The binder covered a surface of dihydroorotate dehydrogenase from Pseudomonadota made mostly of loops, with a few helical residues alongside. A phenylalanine and a leucine gave it a hydrophobic patch, surrounded by arginines, aspartates and exposed backbone. All structures and binding effects here were computed rather than measured, and may be mistaken.

Target sequence: MNDAKNALVVGADRLGNIPDLLKSHQIAIRQHISGRDPAHQKKTLNLPSGTHLVILLTDFLGHNVMKSFRNAAQKAGVPVLVCKRSVSSVHQALTQNGFA

Starting binder, a 76-residue minibinder: MKNLTAKEFYEGLGEIKTLFENEQYDEFSPLLFELNDALIDAAAKGKLKKERKEFKDILDYYIEKLDDVVDAEDNQ

A model of the two together, with the target as the first chain:
Amino acid sequence: MNDAKNALVVGADRLGNIPDLLKSHQIAIRQHISGRDPAHQKKTLNLPSGTHLVILLTDFLGHNVMKSFRNAAQKAGVPVLVCKRSVSSVHQALTQNGFA
Amino acid sequence: MKNLTAKEFYEGLGEIKTLFENEQYDEFSPLLFELNDALIDAAAKGKLKKERKEFKDILDYYIEKLDDVVDAEDNQ
Repeated sequence: MNDAKNALVVGADRLGNIPDLLKSHQIAIRQHISGRDPAHQKKTLNLPSGTHLVILLTDFLGHNVMKSFRNAAQKAGVPVLVCKRSVSSVHQALTQNGFA
Repeated sequence: MKNLTAKEFYEGLGEIKTLFENEQYDEFSPLLFELNDALIDAAAKGKLKKERKEFKDILDYYIEKLDDVVDAEDNQ
């Protein structure tokens, strides 16, 4: 049975131990978009298909890019976690949003 | 933050340097990524052709330094 949630992670280039944390909550990283990737500057932003969760690493993102992904997630009905790039911040966001 | 001139970019990078040296990371990270986004926008518009490589190299340096700071905090 494959009940894993697929996450889009946005921000940073290095994720440290965040992938291991997400795996322990049965969350797979479907795609990771670097904060330096020009592709996320598109005027029309759509989430990758099969995305169940968006995680924004706010210490590695500009305000307008962050807003674009929040809007795309809202339009698609996909929940958004707003975190810093740290295991403790992501863990807190997962717990507060019922992913414990 | 769009349509920055080369002068405005240099001024922003000077502020980035100061914030990083002062360990003011909460002010540093948002400005750093606003400049990064502005450079991507300028490149898409064919602007700052002479300066883009220098600006990108400096931004990449500070983004890597921020990664190092966060890695150090995360590994406590």

The binder met the target with its second and third helices. From helix 2, F33 lay against target G35, F60 and L61, while E34, D37 and I40 reached the region of target P38, Q41, G62 and H63. From helix 3, L66 and V70 also touched target F60, and several acidic side chains faced target R14, R36 and R85.

Every mutation below is in the binder. Each mutant was built on and compared with the current lead, initially the starting design, and its mutations were kept only if it took over that role.

## Mutant 1: F33L/E64Q/D74A

F33L/E64Q/D74A ranked far worse and could not be placed reliably on the target. It removed the aromatic ring beside target F60 and L61, a charge near target R14, and the carboxylate that hydrogen-bonded to target V87's backbone. This mutant alone could not separate those losses.

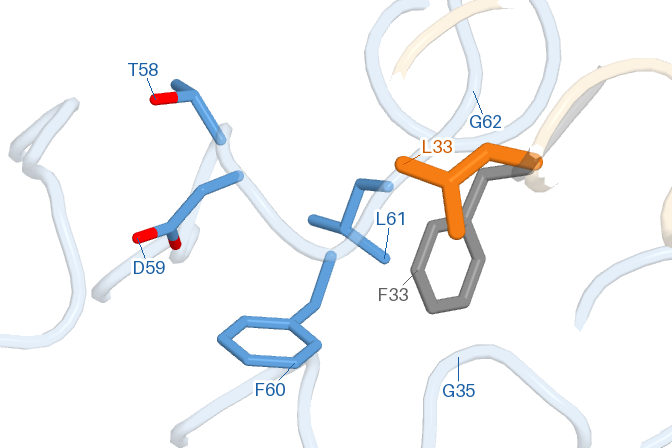
F33L near target G35, F60 and L61, with the old side chain in gray, the new one in orange and target residues in blue. In every panel, a dashed line is a polar contact in that particular model; the description keeps to bonds found in a majority of the models.

## Mutant 2: F33L

F33L alone was predicted to be very harmful, again leaving the binder's position uncertain. Leucine is hydrophobic but smaller than phenylalanine and not flat, so the patch at target G35, F60 and L61 probably needed the ring's shape.

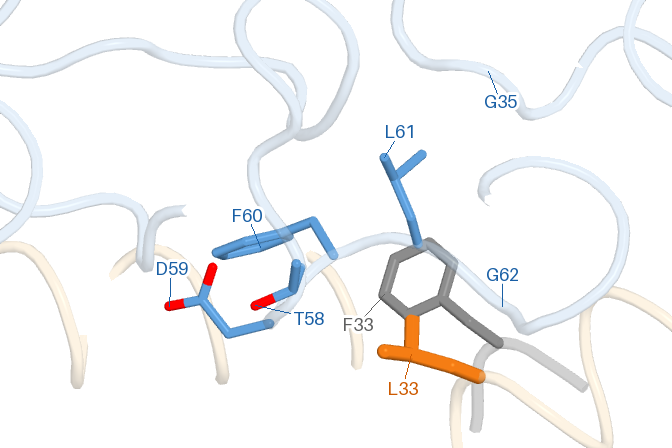
F33L beside target G35, F60, L61 and G62.

## Mutant 3: F33L/N36K/D37Y

F33L/N36K/D37Y came out far behind in the prediction, with no dependable binding geometry. Binder N36 had only grazed the target, and binder D37 had hydrogen-bonded to target Q41. Since F33L was damaging by itself, the result showed only that these additions did not rescue it.

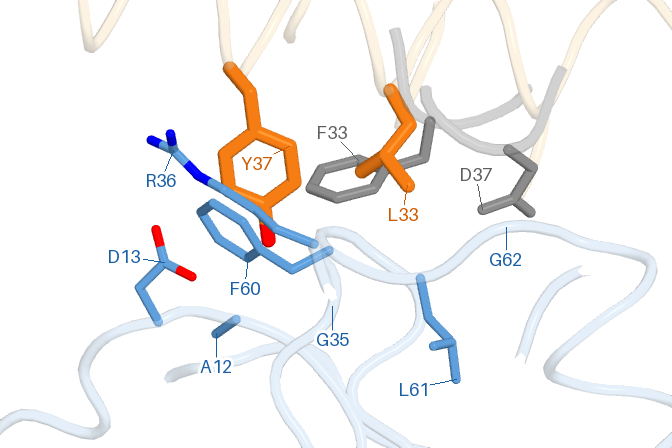
F33L and D37Y with target G35, R36, F60 and L61.

## Mutant 4: D74E

D74E was predicted to bind better and became the current lead. Like the aspartate, this helix 3 glutamate rested against target S86 and V87 and hydrogen-bonded to the V87 backbone. With no new contact to explain the gain, one possibility was that the extra methylene let it reach that backbone more comfortably.

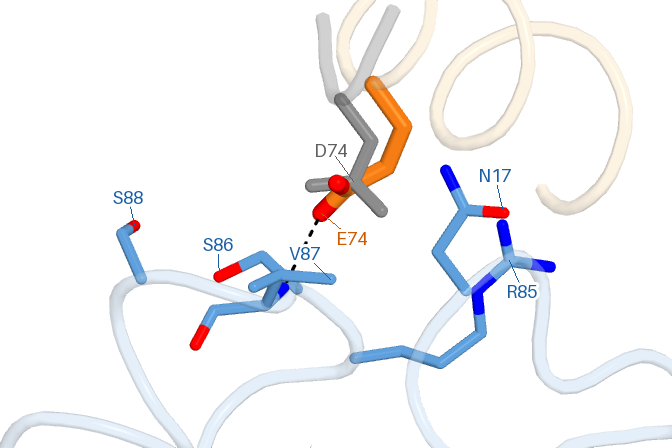
D74E next to target R85, S86 and V87.

## Mutant 5: S29K/L66M/E74Q

S29K/L66M/E74Q ranked much worse. Binder K29 formed a salt bridge with target D59, and binder M66 stayed against target F60, but binder Q74 lost hold of target V87. Polar links to target K84, Q41 and R14 also disappeared, so the new ion pair came with losses across the interface.

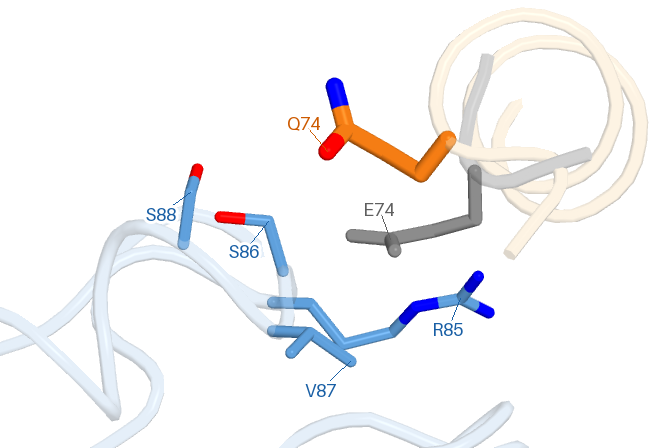
E74Q with target R85, S86, V87 and S88.

## Mutant 6: S29K/I63T/D67Y

The prediction put S29K/I63T/D67Y far behind. Binder K29 again paired with target D59, while the smaller T63 only brushed target R36, where isoleucine had packed. Binder Y67 lay along target A12, R14, F60 and R85 but could not keep aspartate's salt bridge to R85. Links to target K84, H63 and Q41 went too, and no single mutation could be blamed.

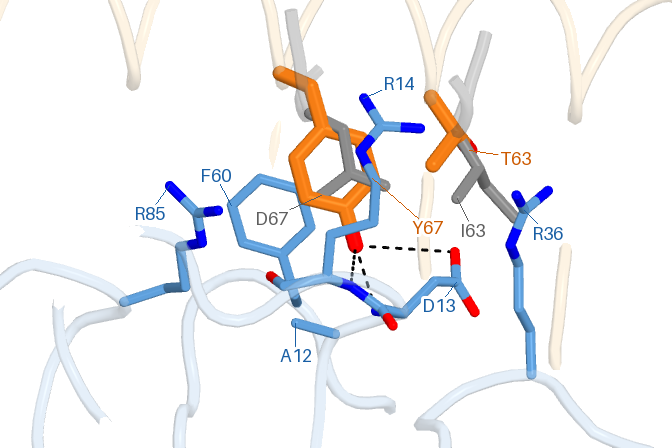
D67Y and I63T among target D13, R14, R36, F60 and R85.

## Mutant 7: F33W/N36Q/V70I

F33W/N36Q/V70I was predicted to bind far worse. Binder W33 touched more of the target and hydrogen-bonded to target D59's backbone, while binder Q36 and I70 kept their predecessors' contacts. Binder E34 lost its bond to target H63's backbone, perhaps because the larger ring displaced helix 2.

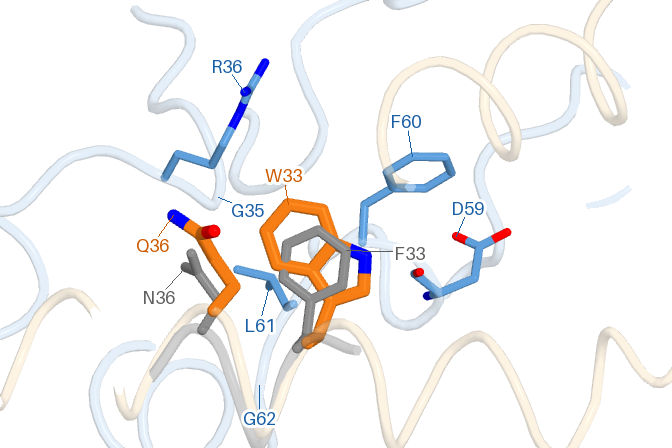
F33W and N36Q near target R36, D59, F60 and L61.

## Mutant 8: E74Q

On its own, E74Q ranked worse. The glutamine retained the hydrogen bond to target V87's backbone but no longer packed against that residue. The two side chains are similar in length, which suggested that charge mattered: a carboxylate generally accepts a backbone hydrogen bond more strongly than an amide does.

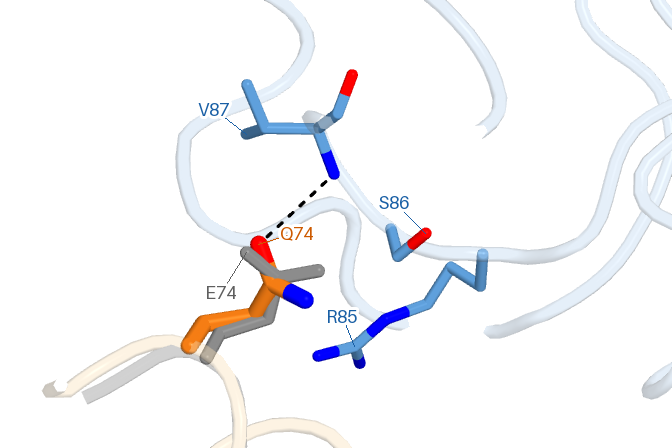
E74Q beside target R85, S86 and V87.

## Mutant 9: F33W/I40E/V70I

F33W/I40E/V70I came out a long way behind in the prediction. Binder E40 exchanged isoleucine's packing on target P38 and Q41 for a hydrogen bond to Q41, and binder I70 kept valine's partners. W33 again spread widely, and binder D37 moved from target Q41 to the target H63 backbone, which binder E34 released. Helix 2 seemed to have been reseated unfavorably.

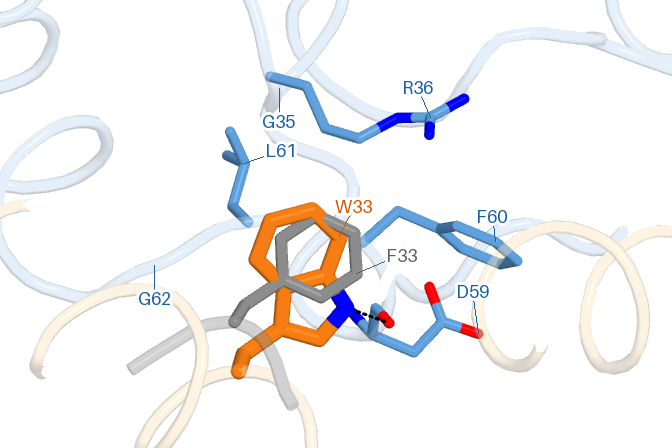
F33W against target G35, R36, D59, F60, L61 and G62.

## Mutant 10: S29H/D68S/E74K

S29H/D68S/E74K ranked far worse, and the modelling settled on no trustworthy complex. It enlarged the side chain facing target D59, removed an acid paired with target R14, and reversed the charge at binder position 74. Making helix 3 less negative opposite arginines was a plausible cause.

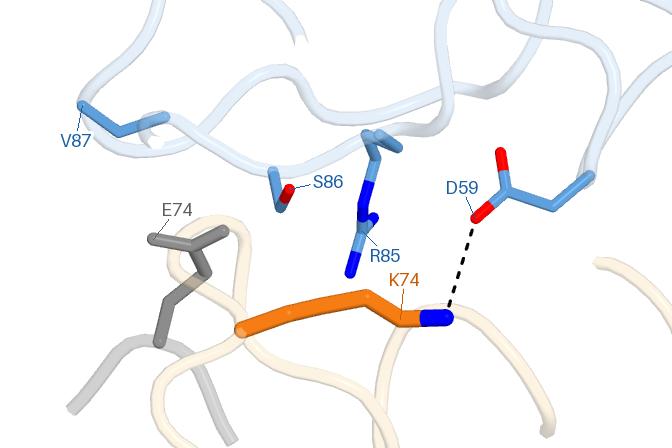
E74K near target R85, S86 and V87.

## Mutant 11: V70I/E74D

V70I/E74D was predicted to bind worse. Binder I70 added contact with target S86, and binder D74 formed a salt bridge with target R85 but lacked the hydrogen bond to target V87's backbone. This fitted the earlier preference for glutamate, although V70I may have contributed.

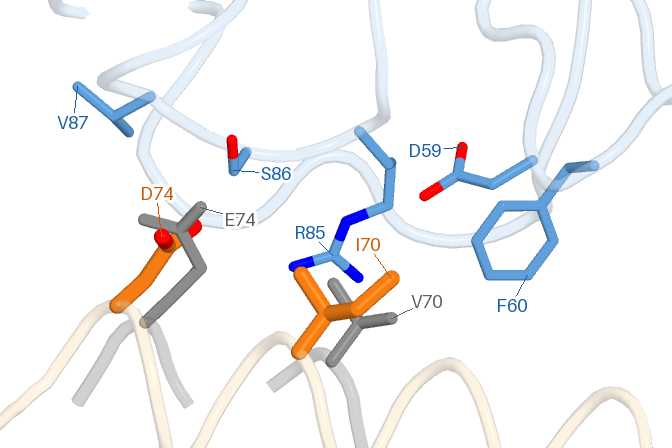
E74D and V70I with target F60, R85, S86 and V87.

## Mutant 12: L66Y/D67E

L66Y/D67E came out ahead in the prediction, and both mutations joined D74E in the current lead. Binder Y66 covered target D59 as well as F60. Binder E67 kept the salt bridge to target R85 and reached the backbones of target D13 and R14 with hydrogen bonds, despite the nearby negative charge of D13. Broader packing or longer reach could have helped; neither mutation was tested alone.

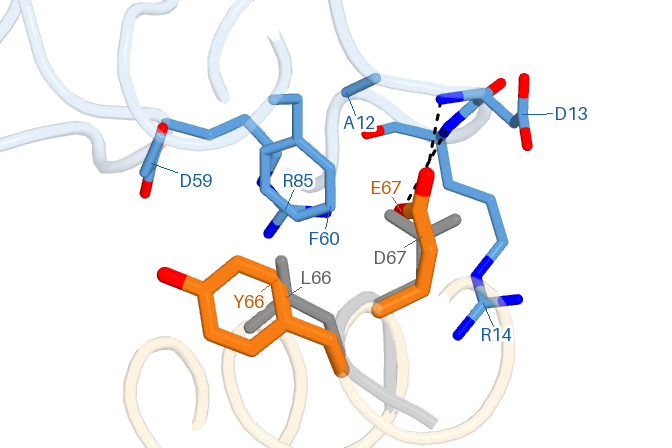
D67E and L66Y with target D13, R14, D59, F60 and R85.

## Mutant 13: V70I

V70I by itself was predicted to be strongly harmful. Isoleucine touched target F60 and R85 just as valine had, but binder E67 switched its salt bridge from target R85 to R14. The site may have been too tight for another carbon, though the contacts hardly explained so large a drop. This also cast doubt on blaming tryptophan in mutants 7 and 9, which both carried V70I.

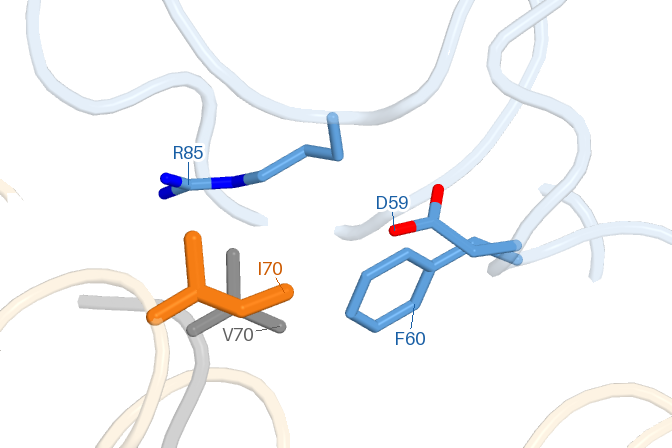
V70I beside target D59, F60 and R85.

## Mutant 14: D60Q

D60Q ranked worse. On helix 3, binder D60 had formed a salt bridge with target R36, whereas glutamine offered a neutral hydrogen bond and some packing. The lost charge attraction probably counted against it, and binder E67 again switched from target R85 to R14.

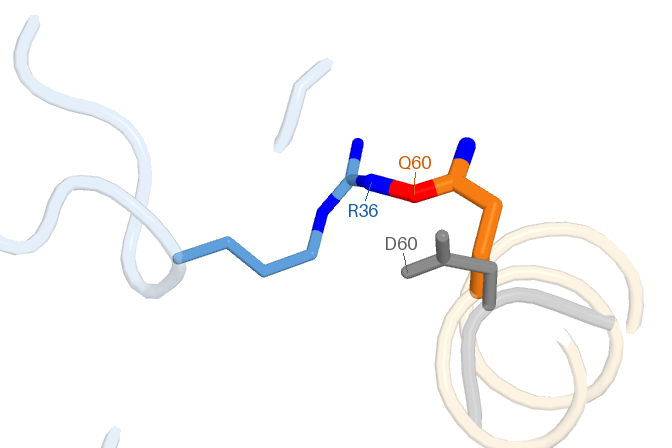
D60Q facing target R36.

## Mutant 15: D60Q/E64Q

D60Q/E64Q also fell behind in the prediction. In the current lead, binder D60 and E64 made salt bridges with target R36 and R14, respectively. The glutamines only skimmed those arginines, and a new contact between binder E67 and target A12 apparently did not compensate.

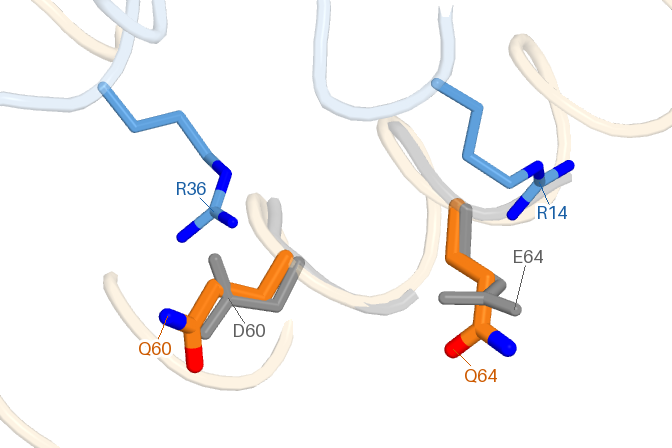
E64Q and D60Q opposite target R14 and R36.

## Mutant 16: G12T/V70I

G12T/V70I was predicted to bind worse. Binder position 12, on helix 1, had no consistent target contact as either residue. Binder I70 again touched target F60 and R85, with the same switch by binder E67. The penalty was milder than for V70I alone, which the contacts did not explain.

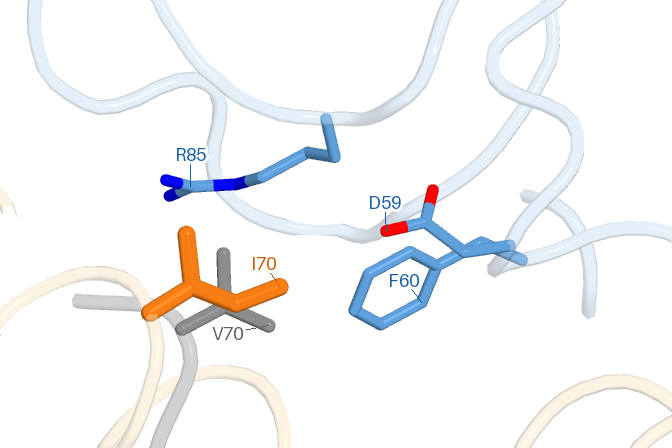
V70I with target D59, F60 and R85.

## Mutant 17: F28L/D60Q/E64Q

F28L/D60Q/E64Q ranked better, and all three mutations entered the current lead. Binder Q60 made only slight contact, but binder Q64 now hydrogen-bonded to target D13 and R14, as an amide can by both donating and accepting. F28L was the sole difference from mutant 15, so it was what turned that pair's result around. Position 28, on helix 2, made no lasting target contact before or after, suggesting an indirect effect through the packing of the binder's own helices.

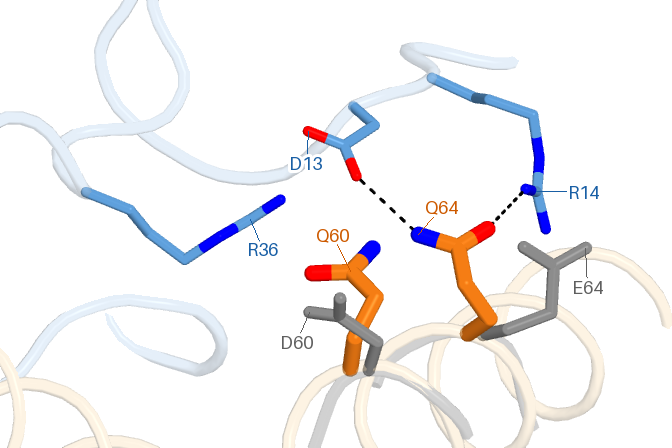
E64Q and D60Q with target D13, R14 and R36.

## Mutant 18: F33Y/E34K/E67D

F33Y/E34K/E67D was predicted to bind much worse, and the binder shifted on the target. Binder Y33 hydrogen-bonded to target D59 but left L61, and binder K34 lost glutamate's contacts with target G62 and H63. The shorter binder D67 paired with target R85 instead of reaching the target's A12–R14 loop. Both helices gave up contacts, so the blame could not be divided.

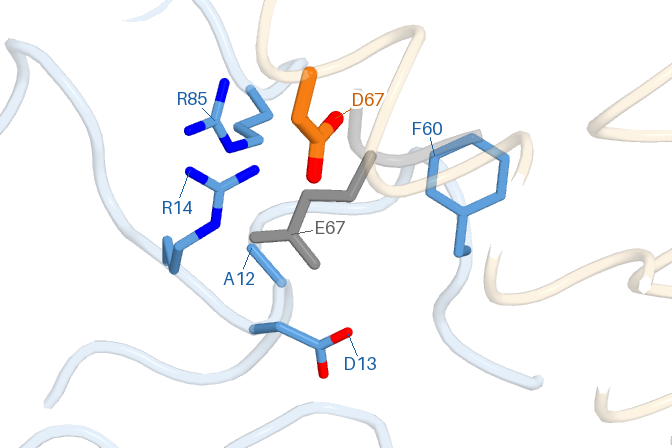
E67D near target A12, D13, R14, F60 and R85.

## Mutant 19: I40L/Q64W/D68Y

I40L/Q64W/D68Y ranked far worse and yielded no reliable placement. It reshaped the side chain packed against target R36 and P38 and put large aromatics where binder Q64 and D68 had made polar contacts with target R14. Crowding and the lost charge were plausible causes, but none of the mutations was isolated.

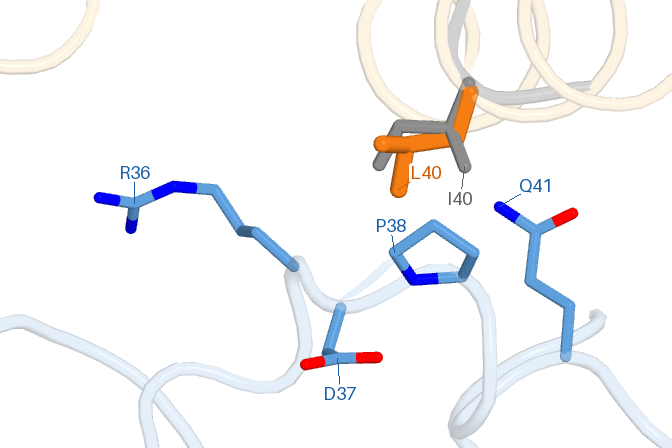
I40L near target R36, P38 and Q41, with the mutant overlaid on the earlier design's pose.

## The resulting design

Mutant 17 was the best design overall, carrying F28L/D60Q/E64Q/L66Y/D67E/D74E. It ranked far better than the starting design, and its interface was predicted with confidence.

Final sequence: MKNLTAKEFYEGLGEIKTLFENEQYDELSPLLFELNDALIDAAAKGKLKKERKEFKDILQYYIQKYEDVVDAEENQ

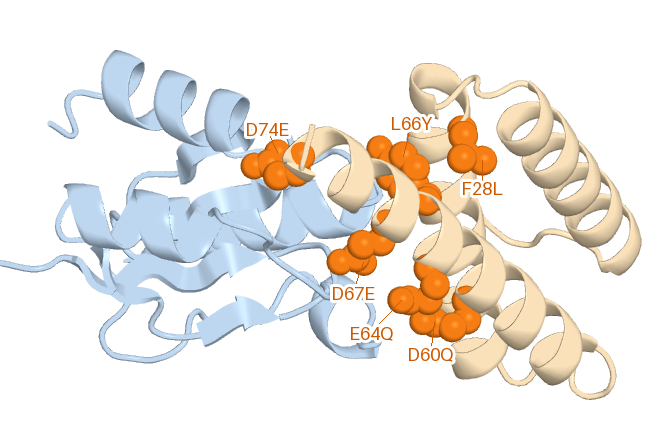
The final complex, with the target in pale blue, the binder in pale orange and the side chains that differ from the start as orange spheres.

The predictions favored a closely fitted hydrophobic center around target F60 and L61, with phenylalanine at binder position 33 and valine at 70. Leucine at 33 and isoleucine at 70 were each predicted to be harmful alone, while tryptophan and tyrosine at 33 appeared only in poorly ranked combinations. The best design also kept isoleucines at binder 40 and 63 against target R36, with the former touching P38.

Around that center, the predictions favored acids that reached exposed target backbone. Glutamate at binder 74, facing target V87, ranked above both aspartate and glutamine. Glutamate at binder 67, facing target D13 and R14, was favored jointly with tyrosine at 66. Binder E34 held the backbone of target H63, binder D68 paired with target R14, and binder D71 with target R14 and R85. Neutral glutamines at binder 60 and 64 came out ahead only alongside leucine at 28.

On this predicted evidence, the things to avoid were resizing the central side chains, introducing lysines or replacing the polar residues facing target R14 with bulky rings, though the latter two were tested only in combinations. An added salt bridge or a broader contact did not ensure a better rank; the favored designs kept both helices seated, with acids long enough to meet the target's loops.